Substitutions in a nanobody against a Bacteroidota response regulator

The target is a response regulator from Bacteroidota: MATIFLVDDDFDFLYQSKIWFSQANYKVITCQSSIEAAEQIKNIKPDIALIDLMMETNDSGFILARKIKQQYPDIPVIMLTAVSSELGISFDANEKESKSWLFVDAIIDKGKDFKYIQKIIEQYIS

The starting nanobody, numbered sequentially along its chain: QVQLVESGGGLVQAGGSLRLSCAASGRTISTYRMGWFRQAPGKEREFVAAIGRVPPFTYYADSVKGRFTISRDNAKNTVYLQMNSLKPEDTAVYYCAAQSRAGPAGYEEYYDYWGQGTQVTVSS

This is the structural model for those sequences.
């Protein structure tokens, strides 16, 4: 049973995601903030992390992704976004905070149905 | 095992364009993050660009952003680097690399397979 670490400040999204992925035979660990998630990850190694892009600040999710990847370089980290991925995200690789995107494996539109999200997860932890 | 062969390097004038190809064999690249790195004489190898697996997300070093475009064609088992508005400081040996496991995109130690490289020379 693979473990999903899901971080999002949207309670309704966390609740629906936990139901859906638990029914799909995943263990789901949820956190509502990047601060809570950073503490939890110290003692828990998930099989995959799904992190909301827009939490406390515009870059809280990327900072968390870097922390997770630095502690567990071998786990996939996927960002979830409510904005269209077609707009792209501009990064300055020379800035400390902008280098956090180097630690992200994929970015998925949060508006996709859970079946799609599950298929992407399966590509990374199969 | 994946074998990677770069092609398309050569001599080009500043402001010109060049398209590098990286042909893979042995295995399909569909499960790999693919990257381009470069090494100028007397310098350490540096990250240029990478493209993710699914969905593909592109990563660029600041020095090439807006000028270079990475793309992949999984059906042809090939990765491309379109290089536009070339500058003399782009002169380097360019390496294609593949990363089968999750890991940071811009760090060469996380890439398992490497090509032999192709020389790009940009003259004034």

Nobody has measured binding here; every structure and outcome below is a computed prediction.

1. Problem: The starting nanobody is our template. In its CDR2, R53 lies against target Y124 and hydrogen-bonds to the backbone of target Q123, while Y59 rests on target W101 and L102 and hydrogen-bonds to the backbone of target V104. Does the R53W, Y59M mutant bind less well than the template? Solution: Yes, it is predicted to bind far less well, and it cannot be placed reliably on the target. Losing the hydrogen bonds may be responsible, but we cannot divide the blame between the substitutions.

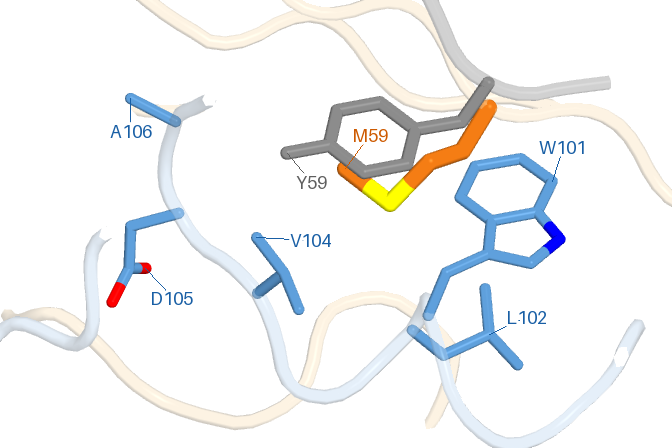
Y59M beside target W101, L102 and V104, with the old side chain gray, the new one orange and target residues blue. These views use one predicted model apiece and draw its polar contacts as dashes; the description keeps to bonds found in a majority of the models.

2. Problem: Binder G103, in CDR3, only grazes target K69, P73 and D105. What's the verdict on G103I? Solution: Unfavourable, with weaker predicted binding, so the template stays. No dependable complex emerges. Perhaps isoleucine, which branches right beside the backbone, suits the shape of this loop poorly.

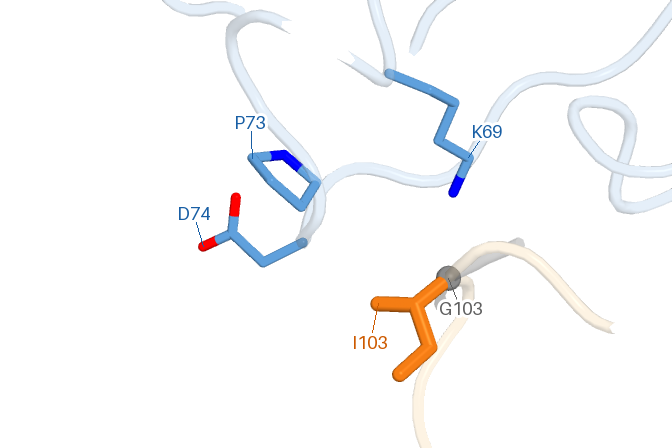
G103I near target K69, P73 and D74.

3. Problem: Binder Y59 touches target W101 and L102 and bonds to the backbone of target V104. Does Y59F reduce the binder's affinity? Solution: Yes, predicted affinity falls sharply, and the binding position becomes uncertain. Phenylalanine keeps the ring and lacks only the hydroxyl, which suggests that the hydrogen bond to V104 is an important anchor. We keep tyrosine.

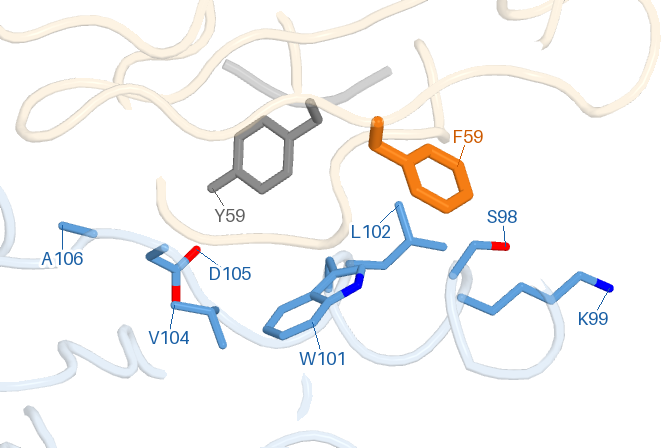
Y59F with target W101, L102, V104 and D105.

4. Problem: Return to binder G103 and its faint contact with target K69, P73 and D105. In your opinion, does G103S push affinity up or down? Solution: Up, in the prediction, and this mutant becomes the template. S103 hydrogen-bonds to target D74 and, backbone to backbone, to target P73. Binder R101 gains a salt bridge with D74 and binder F57 meets target W101, although binder R33 loses its bond to the backbone of target V104. Serine probably helps settle CDR3 against this target loop.

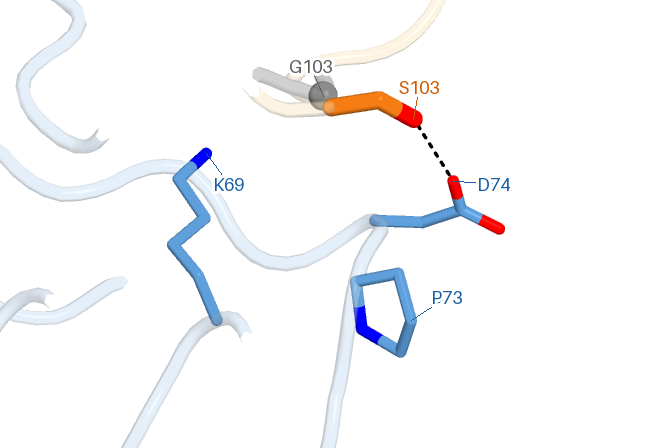
G103S alongside target K69, P73 and D74.

5. Problem: In CDR3, binder A105 sits against target L102, their backbones hydrogen-bonded, while binder G106 just brushes the same leucine. What are A105P and G106R together likely to do to binding? Solution: Likely diminish it greatly, the prediction says, so neither is kept. There is no trustworthy arrangement to inspect. Proline lacks an amide hydrogen and could break the backbone bond, while arginine could crowd the loop.

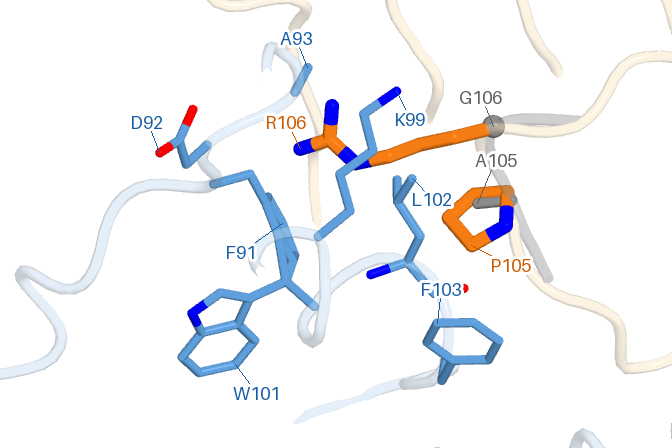
A105P and G106R, laid onto the template's pose, near target W101, L102 and F103.

6. Problem: Binder R33, in CDR1, forms a salt bridge with target D105. Binder V54, in CDR2, leans on target Q123, and its backbone hydrogen-bonds to target Y124. Does R33Y with V54F reduce binding? Solution: Yes, it greatly reduces computed binding, and the template stands. The mutant finds no convincing position. Tyrosine cannot replace the positive charge, and phenylalanine may fit poorly where valine sits; either could explain the loss.

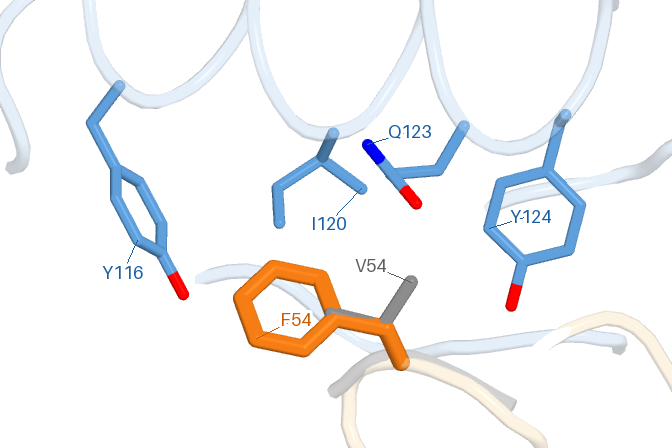
V54F, overlaid on the template's pose, with target Y116, I120, Q123 and Y124.

7. Problem: Binder A102 touches target P76 and bonds through its backbone to target K69, while binder S103 bonds to target P73 and D74. Does the A102K, S103D mutant bind less well than the template? Solution: Yes, far less well by prediction, and we drop it. Its placement is unresolved, but repulsion is plausible: the new lysine would lie near target K69, and the new aspartate near target D74.

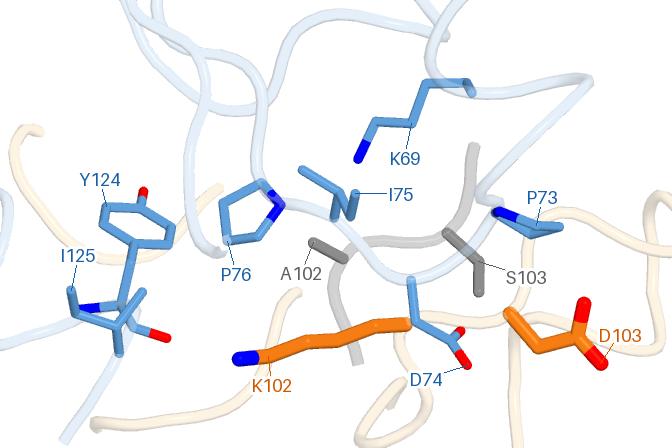
A102K and S103D, set onto the template's pose, by target K69, P73, D74 and P76.

8. Problem: Binder V54 contacts target Q123 and Y124, and binder A102 contacts target K69 and P76. What's the verdict on V54M with A102K? Solution: Unfavourable, with much weaker predicted binding and no reliable complex, so the template is unchanged. A102K now appears in two poor mutants, which makes it suspect, but neither tests it alone.

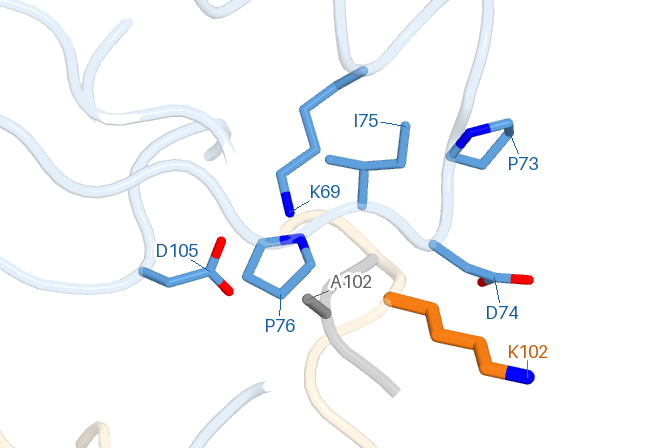
A102K, superimposed on the template's pose, among target K69, D74, I75 and P76.

9. Problem: Binder S103 hydrogen-bonds to target P73 and D74, and binder G106 scarcely reaches target L102. Does S103I with G106R reduce affinity? Solution: Yes, modelled affinity drops steeply, and both are discarded. No clear binding mode remains. Isoleucine removes the serine hydroxyl and adds a branch beside the backbone, while arginine takes away glycine's flexibility. Either might unsettle CDR3.

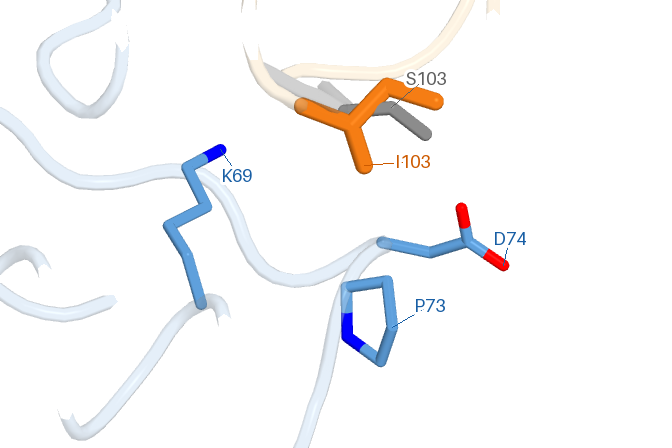
S103I, laid onto the template's pose, beside target K69, P73 and D74.

10. Problem: Binder F57, in CDR2, lies against target W101, V104 and I107, while binder S103 bonds to target P73 and D74. Would you say F57L with S103L pushes affinity up or down? Solution: Up, as computed, giving us a new template. L57 nestles against target F91, V104, A106 and I107, and L103 rests on P73 and D74 without serine's hydrogen bonds. Those bonds therefore look dispensable. Leucine branches farther from the backbone than isoleucine, which may suit position 103, although the gain could come from either substitution.

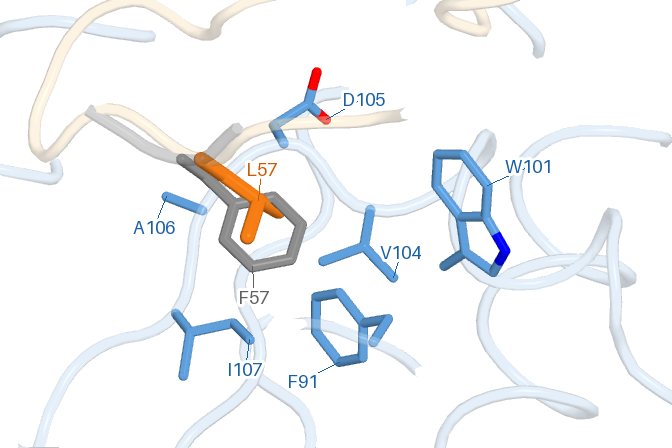
F57L among target F91, W101, V104, A106 and I107.

11. Problem: Binder V54 engages target Q123 and Y124, and binder Y59 engages target W101, L102 and V104. What is V54F with Y59W likely to do to binding? Solution: Likely diminish it, by a large predicted margin, so we keep the template. F54 touches target I120 and Q123 but loses the backbone bond to Y124. W59 meets target F91, W101 and L102, bonding to the backbone of W101 instead of V104. Binder K65 gains contact with target D92, while binder Y107 leaves target F103. The added contacts apparently cannot replace the original hydrogen bonds.

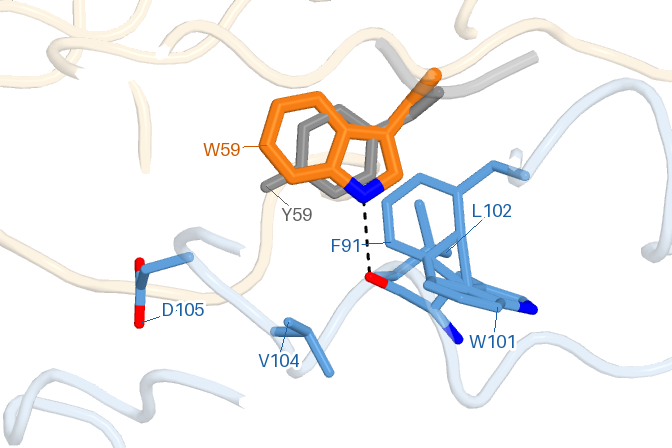
Y59W with target F91, W101, L102 and V104.

12. Problem: Binder Y59 still lies on target W101 and L102, bonded to the backbone of target V104. Does Y59K reduce binding? Solution: Yes, predicted binding is greatly reduced, with no well-defined complex, and tyrosine stays. Lysine can donate a hydrogen bond, but its flexible, charged chain is probably a poor substitute for a ring on this hydrophobic patch.

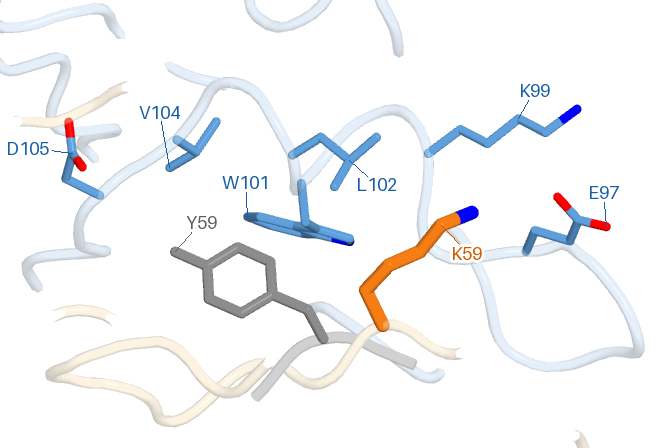
Y59K near target K99, W101, L102 and V104.

13. Problem: Binder Y59 and A105 both touch target L102, and they bond to the target backbone at V104 and L102 respectively. Does the Y59Q, A105S mutant bind less well than the template? Solution: Yes, it is expected to bind far less well, and we set it aside. Its contacts cannot be established. Losing tyrosine is the likelier cause, given the other substitutions at 59, though serine may contribute.

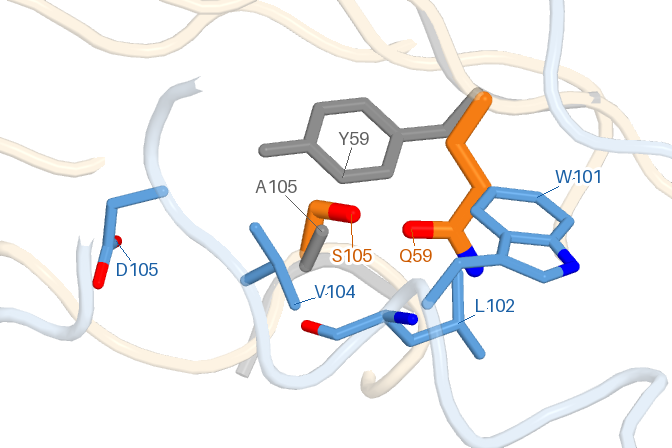
Y59Q and A105S, overlaid on the template's pose, with target W101, L102, V104 and D105.

14. Problem: Binder V54 presses on target Q123 and bonds through its backbone to target Y124. What's the verdict on V54T? Solution: Unfavourable, with weaker modelled binding, so valine remains. T54 only skims target I120, Q123 and Y124, and the backbone bond is gone. Threonine has nearly valine's shape, so this spot seems to prefer a methyl group to a hydroxyl.

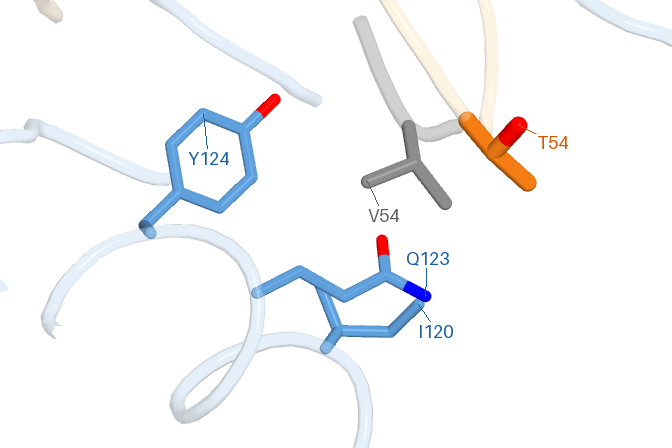
V54T beside target I120, Q123 and Y124.

15. Problem: Binder A102 touches target P76 and bonds through its backbone to target K69, while binder L103 rests on target P73 and D74. Does A102P with L103Y reduce affinity? Solution: No, predicted affinity increases, and both are kept. P102 retains the K69 bond and contacts target D74, I75 and P76, while Y103 covers P73 and D74. Proline may stiffen the loop as it widens the contact, but we cannot credit either substitution alone.

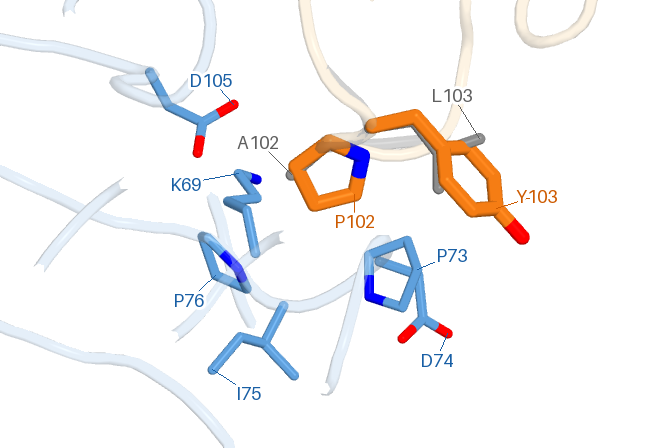
A102P and L103Y with target K69, P73, D74, I75 and P76.

The best design overall carries F57L, A102P and G103Y, the last reached through serine and leucine. It is predicted to bind far better than the starting nanobody, with moderate confidence in its interface.

Its sequence: QVQLVESGGGLVQAGGSLRLSCAASGRTISTYRMGWFRQAPGKEREFVAAIGRVPPLTYYADSVKGRFTISRDNAKNTVYLQMNSLKPEDTAVYYCAAQSRPYPAGYEEYYDYWGQGTQVTVSS

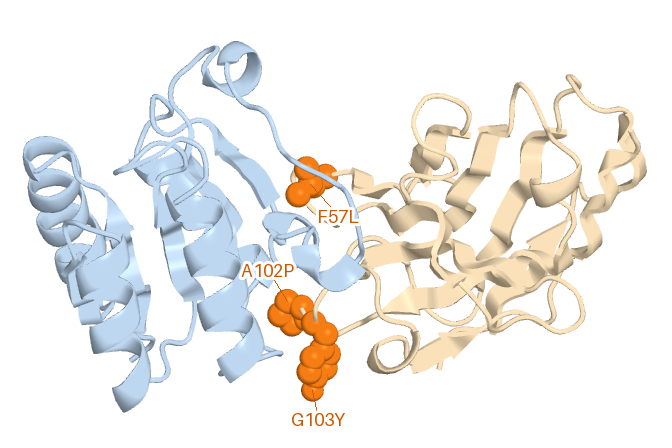
The final complex, with the target pale blue, the binder pale orange and the side chains changed by F57L, A102P and G103Y as orange spheres.

So what does this target want from a binder? In CDR2, the predictions favour tyrosine at 59, with its ring on target W101 and L102 and its hydroxyl bonded to the backbone of target V104. They favour small, nonpolar valine at 54 against the target helix bearing Q123 and Y124, and accept leucine at 57 against the target strand at A106 and I107.

In CDR3, they favour proline at 102 paired with tyrosine at 103, covering the target loop from P73 to P76; serine and leucine also serve at 103. Binder R33 and R101 supply positive charges for target D105 and D74, while binder R53 and A105 bond to the target backbone.

The predictions argue against replacing binder Y59, putting threonine at 54 or putting isoleucine at 103. Larger residues at 54, charges at 102 and 103, and substitutions at binder R33, R53, A105 and G106 also look risky, though that evidence comes only from double mutants.